# Design review: a minibinder against a Bacteroidales MmcQ/YjbR protein

The target was an MmcQ/YjbR family DNA-binding protein from Bacteroidales.

Target sequence: MNIEDVRTFTLSLHEAVTEELFAGHWISFRIGGKWFLLMQLDAPEPRVAVKMLPEMAAELRERYDGVRPAYHMNKRHWSDLYLNLLDEDFVRQCIRESFWLVASKLPKGVRERLAGSEK

Starting binder sequence: MTYREFLDALIKVIFNEFDDVDTAEEYEKAIEKLEKALAAAEEKAKEGGDPDGMSDAEYRKMLGQYKVTLQKYKEALAEKKAAQ

Folding the sequences together gives this model.
Amino acid sequence: MNIEDVRTFTLSLHEAVTEELFAGHWISFRIGGKWFLLMQLDAPEPRVAVKMLPEMAAELRERYDGVRPAYHMNKRHWSDLYLNLLDEDFVRQCIRESFWLVASKLPKGVRERLAGSEK
Amino acid sequence: MTYREFLDALIKVIFNEFDDVDTAEEYEKAIEKLEKALAAAEEKAKEGGDPDGMSDAEYRKMLGQYKVTLQKYKEALAEKKAAQ
Repeated sequence: MNIEDVRTFTLSLHEAVTEELFAGHWISFRIGGKWFLLMQLDAPEPRVAVKMLPEMAAELRERYDGVRPAYHMNKRHWSDLYLNLLDEDFVRQCIRESFWLVASKLPKGVRERLAGSEK
Repeated sequence: MTYREFLDALIKVIFNEFDDVDTAEEYEKAIEKLEKALAAAEEKAKEGGDPDGMSDAEYRKMLGQYKVTLQKYKEALAEKKAAQ
């Protein structure tokens, strides 16, 4: 799975997902104004940062060499997924879980609007 | 520090300080940190030259884009203050 595959999949999660480019070398993805996926476009090893519950992050980091504490983000809540070390379906699931984790914490009115558009 | 290292510092500030900001006070603190990181990155641009790295022109372009980002956050702060 390459970074373009990640971008395409991430945008498919919900029509309200937005992307933002930072100085041509980072792209971020938000739902309800909150980040759930961060991707460095010029990383020497392709990787993406996702949110995880701290207990899940600890478990996955022990089990998978391709799941590591995020380099650029709060390491308690964010993990880097190394795309060349992880199965494609596993990466997709981690991205989906990050989206749900962030979306579930949005204000109730926002969550209801997102549910009305797509579940 | 290299051009890349200054840019890493900018993005770290953005991603760590602006994810969950809601109050004017939170915006003010985050903006202050971003301004300090931008000032340091601008001092590097004045020195010029990055051995085997990013060109001066590309670095200045990226800094300009981060300045646009800073201005957006300042506008958001002004909106928060007007709503108080």

All structures and binding outcomes described here were computed, not measured.

## Round 1: Asp19Tyr + Asp20Gln + Gln65Val

Two replacements fell in a binder loop, where Asp19 had contacted target Trp35 and formed a salt bridge with Lys51, and Asp20 had paired with target Lys34. Gln65, in binder helix 3, had rested against target Ala23.

The combination was predicted to be strongly deleterious, and no reliable bound structure emerged. Removing neighbouring negative charges beside the target's lysines was a plausible cause, although no replacement was tested separately.

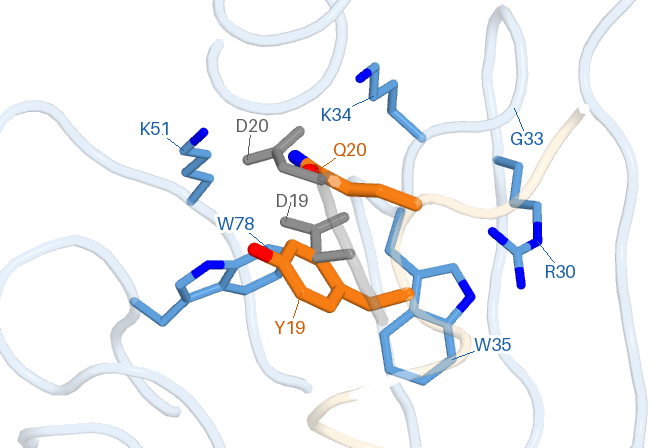
Asp19Tyr + Asp20Gln near target Lys34, Trp35 and Lys51, with old side chains in gray, new ones in orange and target residues in blue. In every panel, a dashed line is a polar contact in that particular model; the text goes by what most predictions agree on, which may be fewer bonds.

## Round 2: Arg4Met + Asp19Phe + Asp20Arg

Arg4, in binder helix 1, had only grazed target Asp42, while the loop aspartates had paired with target Lys51 and Lys34.

This variant was predicted to bind far worse and could not be placed with confidence. Besides removing both carboxylates, it put a positive charge near target Lys34, which may have added repulsion.

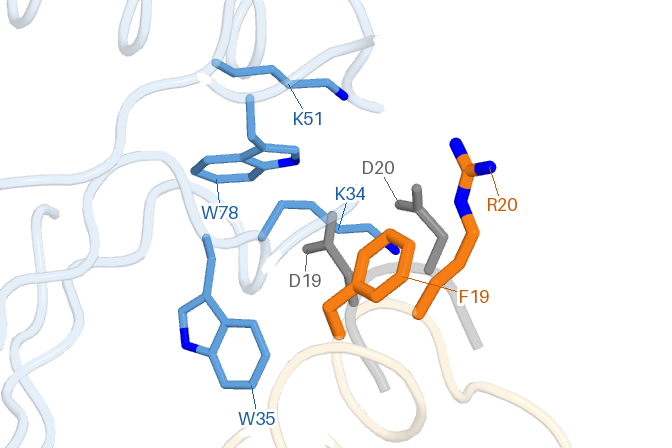
Asp19Phe + Asp20Arg beside target Lys34, Trp35, Lys51 and Trp78.

## Round 3: Arg4Tyr + Asp8Ser + Tyr66Gly

Binder Arg4 had lain at the fringe near target Asp42, Asp8 had hydrogen-bonded to target His72, and Tyr66 had leaned on target Ala23.

The replacements were expected to hurt badly, and the binding mode became uncertain. Glycine offers no side chain for packing and tends to destabilize helices, so Tyr66Gly was a reasonable but unproven suspect.

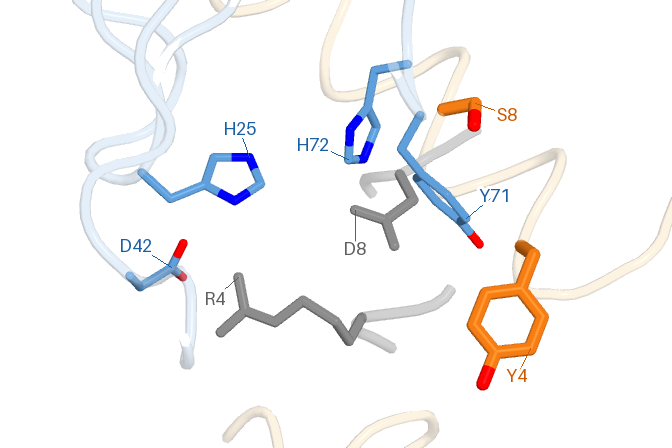
Arg4Tyr + Asp8Ser, overlaid on the parent's pose, with target Asp42, Tyr71 and His72.

## Round 4: Ile11Gln + Gln65Leu + Thr69Ile

Ile11 in binder helix 1 had sat against target Phe22 and Trp26. From helix 3, Gln65 had touched target Ala23 and Thr69 had touched target Phe22.

Predicted binding fell sharply, leaving no dependable model of the complex. A polar amide at position 11 may have been poorly suited to the aromatic surface that isoleucine had covered, though the helix 3 changes could also have contributed.

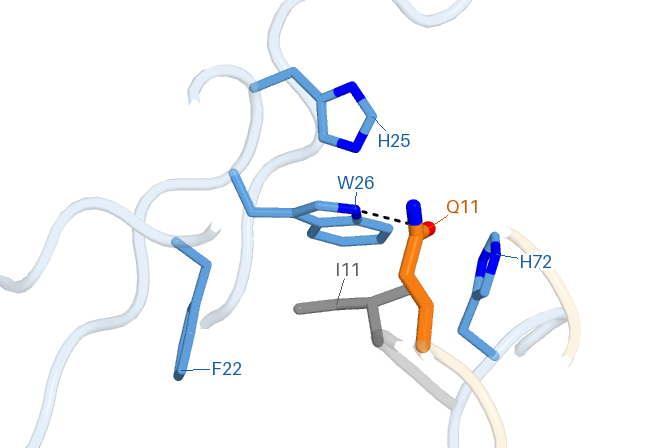
Ile11Gln with target Phe22, His25, Trp26 and His72.

## Round 5: Phe18Asp

Phe18, at the end of binder helix 1, had packed against target Trp35.

On its own, this replacement was predicted to be deleterious. Asp18 still reached the tryptophan, but binder Asp19 stopped packing against it, and binder Asn16 lost its hydrogen bond to the target His72 backbone. A small carboxylate was probably a poorer partner for the indole ring than a broad, nonpolar phenyl group.

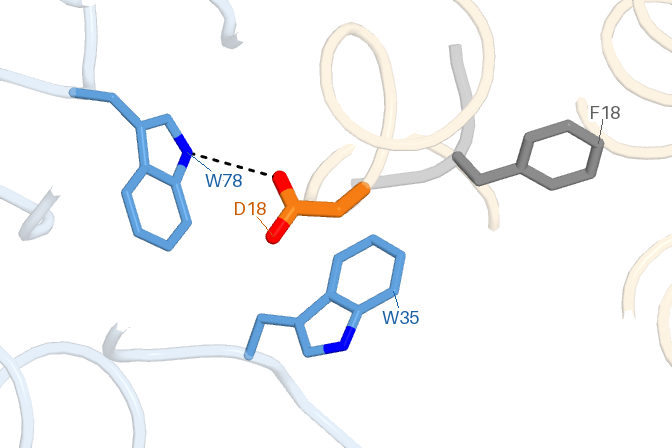
Phe18Asp near target Trp35 and Trp78, with the old binder overlaid on the new pose.

## Round 6: Met62Ile

Met62 in binder helix 3 had rested on target His25.

The replacement was predicted to be neutral, and the starting design remained the parent sequence. Ile62 made only glancing contact with target Ala23 and His25, suggesting that methionine's closer packing had contributed little.

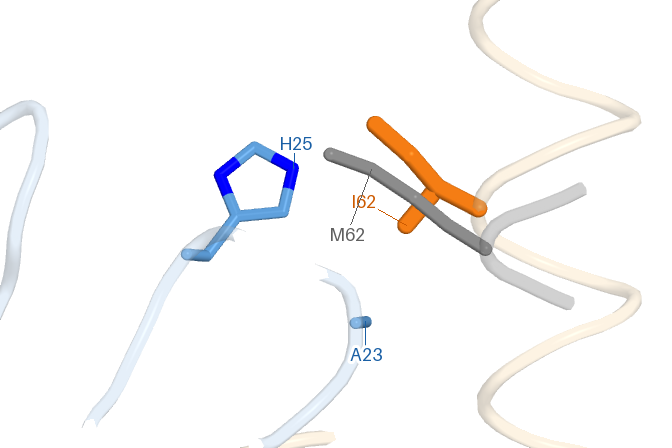
Met62Ile beside target Ala23 and His25.

## Round 7: Lys12Trp + Phe15Met + Tyr66Thr

Binder Phe15 had occupied a hydrophobic patch formed by target Phe22, Trp26, Trp35, Leu38 and Met73. Lys12 had lain along target Tyr71 and His72, and Tyr66 against target Ala23.

The variant was predicted to bind worse. Its placement was too uncertain for contacts to explain the loss, and the effects of added bulk at position 12 and smaller side chains at 15 and 66 could not be separated.

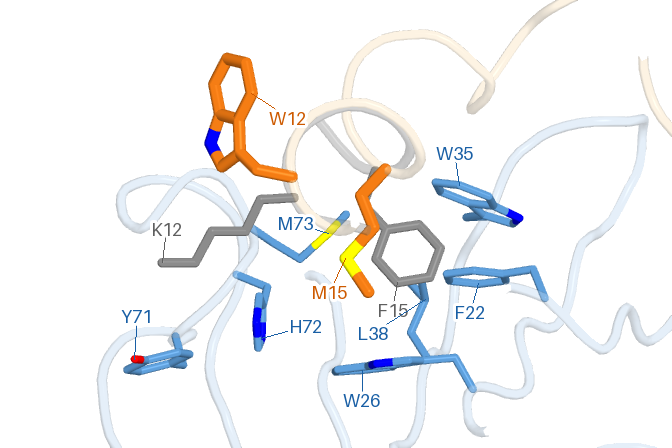
Lys12Trp + Phe15Met among target Phe22, Trp26, Trp35, Tyr71, His72 and Met73.

## Round 8: Arg4Thr + Asp8Glu + Asp19Gly

Binder Arg4 had brushed target Asp42, Asp8 had bonded to target His72, and Asp19 had engaged target Trp35 and Lys51.

Together the replacements were predicted to be neutral, and none was kept. Thr4 made no lasting contact, Glu8 scarcely reached target His72, and Gly19 formed a backbone-to-backbone hydrogen bond with target Trp35. Binder Lys12 and Ile14 lost packing, while Phe15, Gln65 and Thr69 gained contacts with target His72, Gly24 and Ala23, respectively. The salt bridge to Lys51 thus appeared dispensable here, or was offset by those gains.

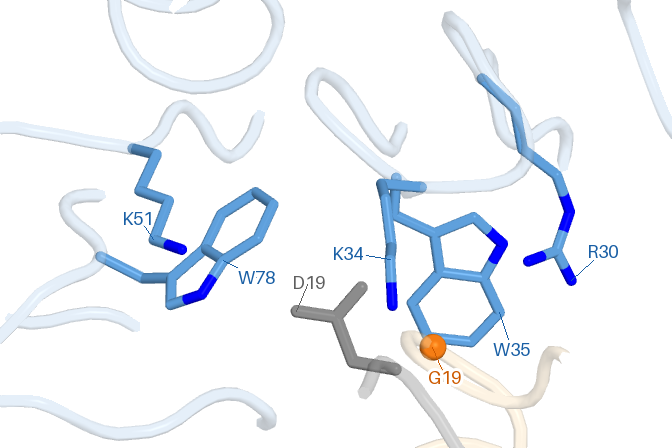
Asp19Gly near target Lys34, Trp35, Lys51 and Trp78.

## Round 9: Phe15Met + Asp20Asn + Met62Trp

Binder Phe15 had covered the hydrophobic patch, Asp20 had paired with target Lys34, and Met62 had touched target His25.

This set was expected to hurt binding. Met15 kept phenylalanine's partners and Trp62 lay against target Gly24 and His25, but Asn20 held target Lys34 only through a backbone hydrogen bond. Binder Lys12, Ile14 and Asn16 also shed contacts. The missing charge and a looser fit of helix 1 were both possible causes.

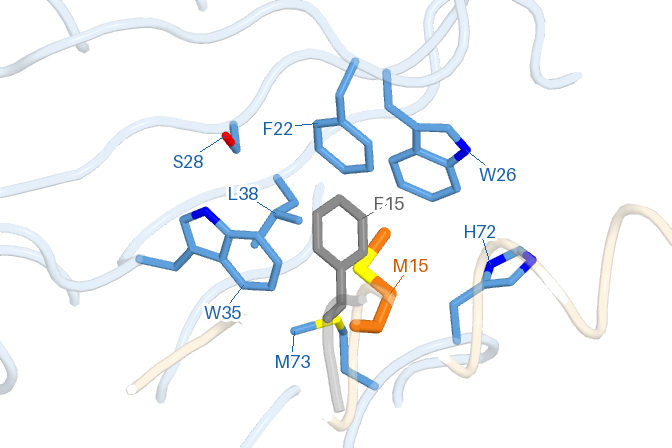
Phe15Met with target Phe22, Trp26, Trp35, Leu38 and Met73.

## Round 10: Phe15Met + Met62Glu + Ala76Glu

Binder Phe15 had sat on the hydrophobic patch and Met62 on target His25. Ala76, further along helix 3, had made no consistent contact.

The combination was predicted to be beneficial and became the parent sequence. Glu62 added a hydrogen bond to the packing on target His25, and Glu76 formed a salt bridge with target Arg30. Met15 stayed on the patch, trading target Trp35 for His72. Binder Asp19 gained contacts with target Met73 and Trp78, and Gln65 with target Gly24, while Asp8 lost its bond to target His72. Since Phe15Met had also appeared in two poorer variants, the glutamates were the likelier source of the gain, though this round isolated neither.

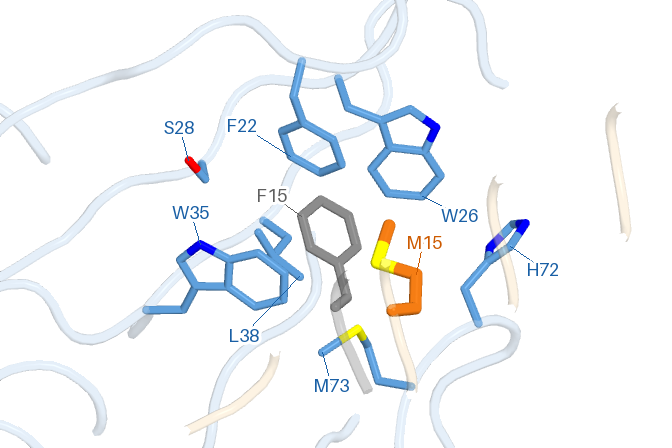
Phe15Met with target Phe22, Trp26, Trp35, Leu38, His72 and Met73.

## Round 11: Asp19Ser + Thr69Tyr + Glu76Gln

In the new parent sequence, Asp19 had engaged target Trp35, Lys51, Met73 and Trp78. Thr69 had hydrogen-bonded to the target Ala23 backbone, and Glu76 had paired with target Arg30.

The variant was predicted to bind much worse. Tyr69 kept the backbone bond and packed against target Phe22 and Ala23, but Ser19 retained only packing with the tryptophans, and Gln76 disengaged. Losing the salt bridges to both Lys51 and Arg30 probably outweighed the extra packing.

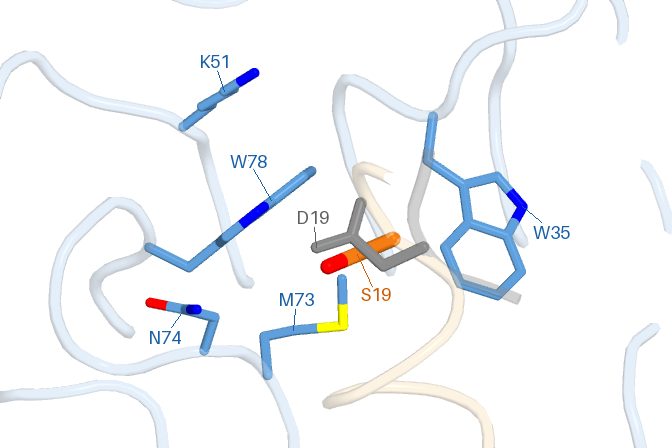
Asp19Ser beside target Trp35, Lys51, Met73 and Trp78.

## Round 12: Glu76Ile

Binder Glu76, the salt-bridge partner of target Arg30, was replaced alone.

The change was predicted to be deleterious. Ile76 found no stable partner, and the other contacts were unchanged. This was the cleanest evidence that the charge pair contributed, since a nonpolar side chain cannot complement arginine's positive charge.

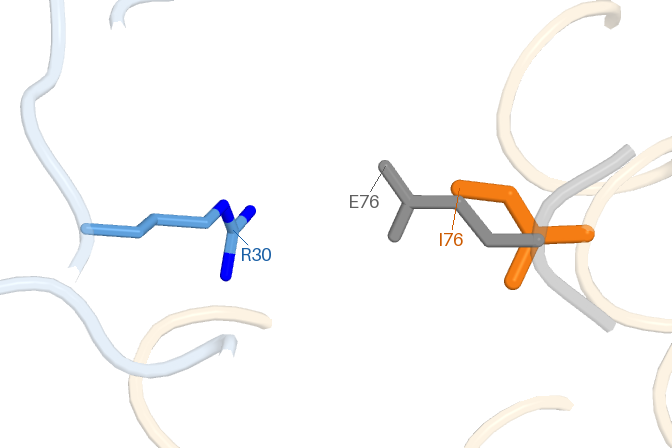
Glu76Ile opposite target Arg30.

## Round 13: Met15Gln

Binder Met15 had nestled among target Phe22, Trp26, Leu38, His72 and Met73.

This single replacement was expected to hurt severely, and no trustworthy pose was obtained. Glutamine resembles methionine in size and flexibility, so polarity was the likely problem: burying an amide is costly when a largely nonpolar surface cannot replace its hydrogen bonds to water.

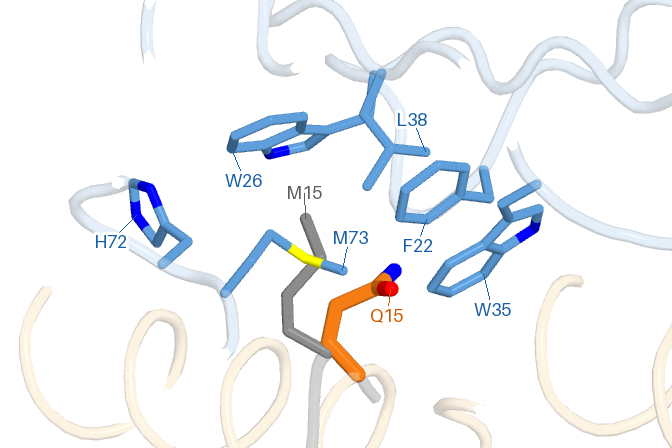
Met15Gln, overlaid on the parent's pose, with target Phe22, Trp26, Leu38 and Met73.

## Round 14: Met15Arg + Phe18Asp + Glu62Gln

Binder Met15 had filled the hydrophobic patch, Phe18 had covered target Trp35, and Glu62 had bonded to target His25.

The prediction was strongly deleterious, with no well-defined complex. Placing charges at two nonpolar contact sites was the probable cause, in line with rounds 5 and 13. The effect of Glu62Gln could not be distinguished.

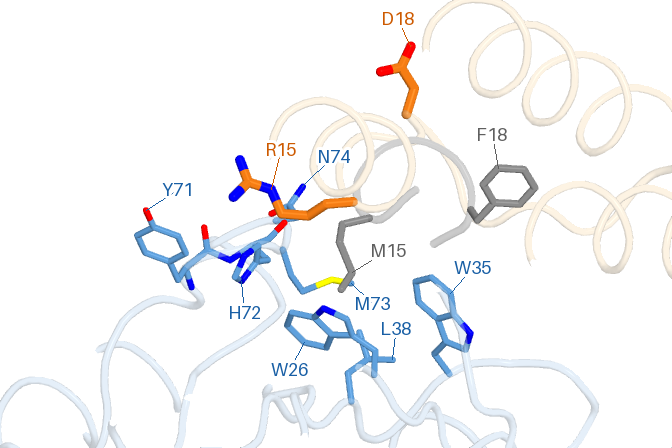
Met15Arg + Phe18Asp, overlaid on the parent's pose, with target Trp26, Trp35, Leu38 and Met73.

## Round 15: Phe18Ser + Gln65Leu + Tyr66Arg

Binder Phe18 had contacted target Trp35, Gln65 had lain across target Ala23 and Gly24, and Tyr66 had also touched Ala23.

Binding was predicted to be far worse, and the binder's position was unresolved. Exchanging two aromatic rings for polar side chains may have removed too much packing surface, though Gln65Leu could have shared the blame.

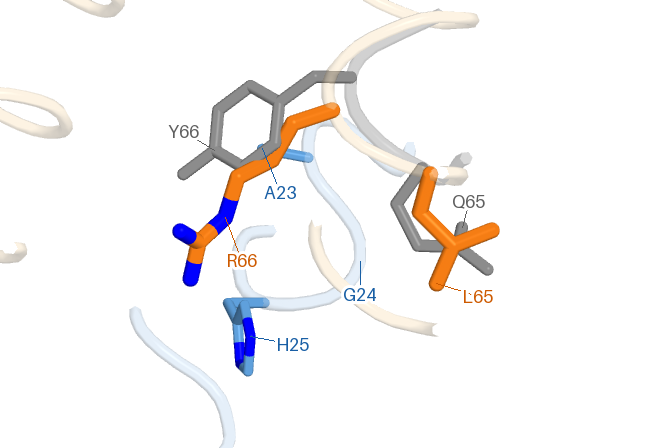
Gln65Leu + Tyr66Arg near target Ala23, Gly24 and His25.

## Round 16: Phe18Trp + Asp19Ser + Thr69Glu

Binder Phe18 and Asp19 had both touched target Trp35, with Asp19 also reaching target Lys51, Met73 and Trp78. Thr69 had bonded to the target Ala23 backbone.

These replacements were expected to hurt greatly. Trp18 made no sustained contact, Ser19 touched only target Trp78, and Glu69 lay against target Phe22. Binder Asp20 switched from target Lys34 to Lys51, binder Lys72 paired with target Glu20, and Glu76 lost target Arg30. The pattern suggested a shifted binder whose new salt bridges did not make up for the lost contacts.

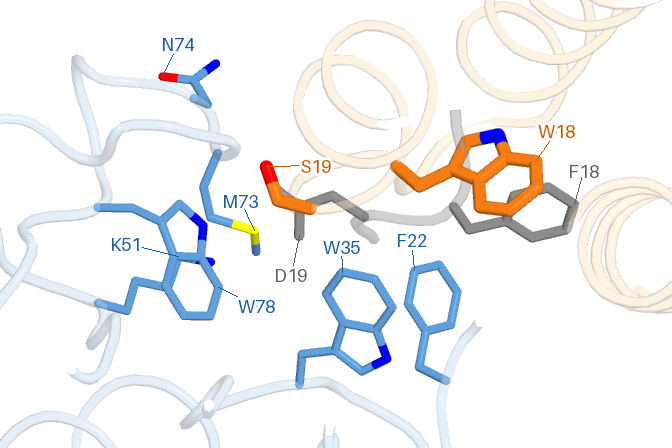
Phe18Trp + Asp19Ser with target Phe22, Trp35, Lys51 and Trp78.

## Round 17: Asp19Pro + Val21Met + Tyr66Leu

In the binder loop, Asp19 had made polar contacts with target Lys51 and Trp78, and the Val21 backbone had bonded to target Lys34. Tyr66 had rested on target Ala23.

The variant was predicted to bind worse. Met21 and Leu66 preserved the earlier contacts. Pro19 packed against target Trp35 and Met73 and made a backbone hydrogen bond with Trp35, while binder Asp20 moved from target Lys34 to Lys51. The loop may have been less able to serve both lysines without Asp19, although round 8 had tolerated its removal.

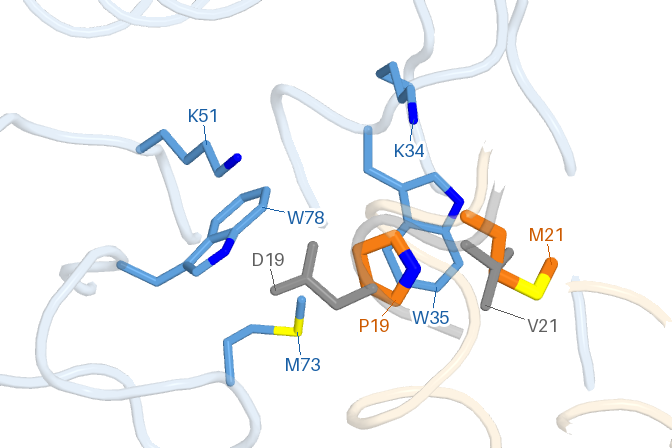
Asp19Pro + Val21Met beside target Lys34, Trp35, Lys51, Met73 and Trp78.

## Round 18: Met15Leu

Binder Met15, which had contacted target Phe22, Trp26, Leu38, His72 and Met73, was the only residue changed.

Leucine was predicted to be beneficial and entered the parent sequence. It touched only target Phe22, Trp26 and Met73. Elsewhere, binder Asp22 gained packing with target Lys34, and Asp19 lost it with target Met73. The contacts alone did not explain the gain. Leucine favors helices and is less flexible than methionine, so it may have covered the patch at a lower cost in side-chain freedom.

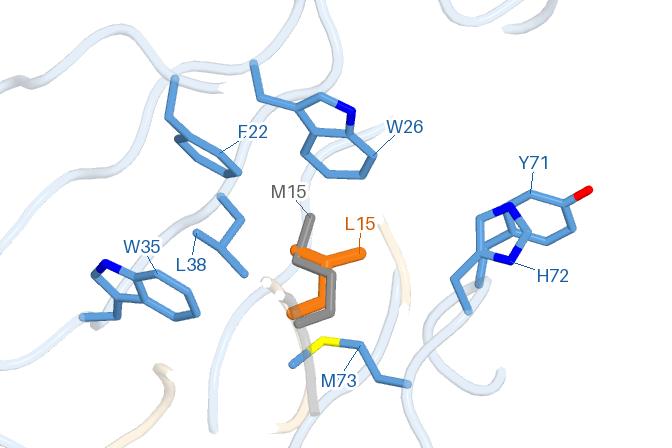
Met15Leu among target Phe22, Trp26, Leu38, His72 and Met73.

## Round 19: Leu15Phe + Glu76Ala + Glu79Lys

Binder Leu15 had packed against target Phe22, Trp26 and Met73, and Glu76 had paired with target Arg30. Binder Glu79 had had no regular target partner.

The set was predicted to be strongly deleterious and was not kept. Phe15 additionally reached target Trp35 and Leu38, but neither Ala76 nor Lys79 engaged the target. Binder Ile14 lost target Phe22, and Asp20 and Asp22 lost contacts with target Lys34. The missing Arg30 salt bridge probably contributed, as in round 12, and the larger ring may have displaced its neighbours.

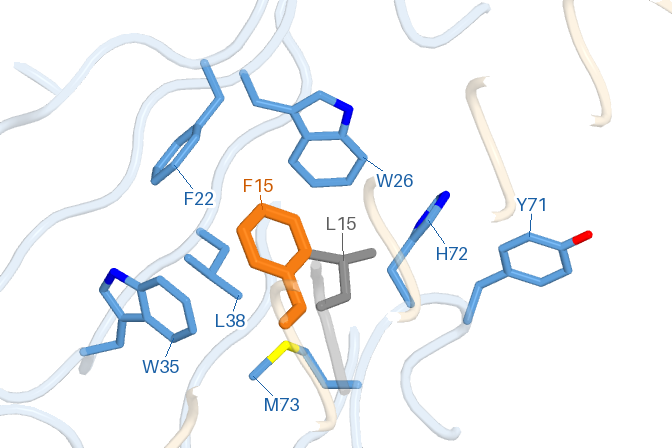
Leu15Phe among target Phe22, Trp26, Trp35, Leu38 and Met73.

## The final design

The best design came from round 18 and carried Phe15Leu + Met62Glu + Ala76Glu relative to the start. It was predicted to bind far better than the starting design, with a confidently modelled interface.

Final binder sequence: MTYREFLDALIKVILNEFDDVDTAEEYEKAIEKLEKALAAAEEKAKEGGDPDGMSDAEYRKELGQYKVTLQKYKEELAEKKAAQ

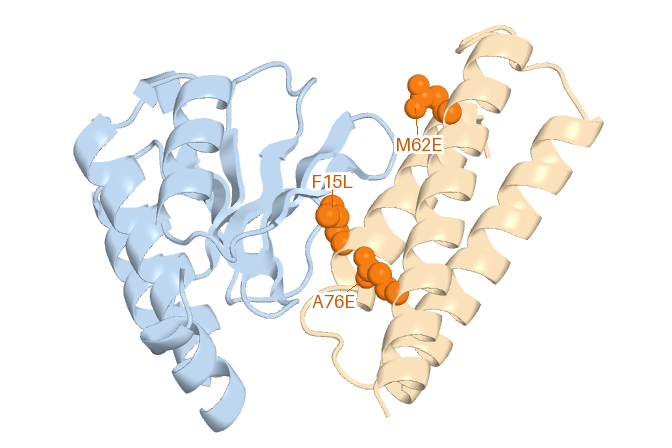
The final complex, with the target in pale blue, the binder in pale orange and the side chains that differ from the start as orange spheres.

## What this target wants from a binder

The predictions favored a nonpolar face on binder helix 1, with Ile11, Ile14 and Leu15 together covering target Phe22, Trp26 and Met73, and Phe18 against target Trp35. Single replacements favored leucine over methionine, and methionine strongly over glutamine, at position 15, and phenylalanine over aspartate at 18. Touching more target residues did not by itself improve predicted binding.

Around that face, the predictions favored acidic side chains. Binder Glu76 opposite target Arg30 had the most direct support. Glu62 suited target His25, though its contribution was never isolated. In the final model, binder Asp19 paired with target Lys51 and Lys75, and Asp20 with target Lys34. These aspartates were only ever replaced in combinations, of which only the one containing Gly19 was tolerated. Binder Asp8, Asn16, Thr69 and Lys72 supplied further hydrogen bonds, while Gln65 and Tyr66 covered target Ala23.

The predictions argued against polar or charged residues at binder positions 15 and 18, and against removing the negative charge at 76. Less directly, they also disfavored a polar residue at 11, aromatic residues at 19, loss of the acid at 20 and loss of the tyrosine at 66.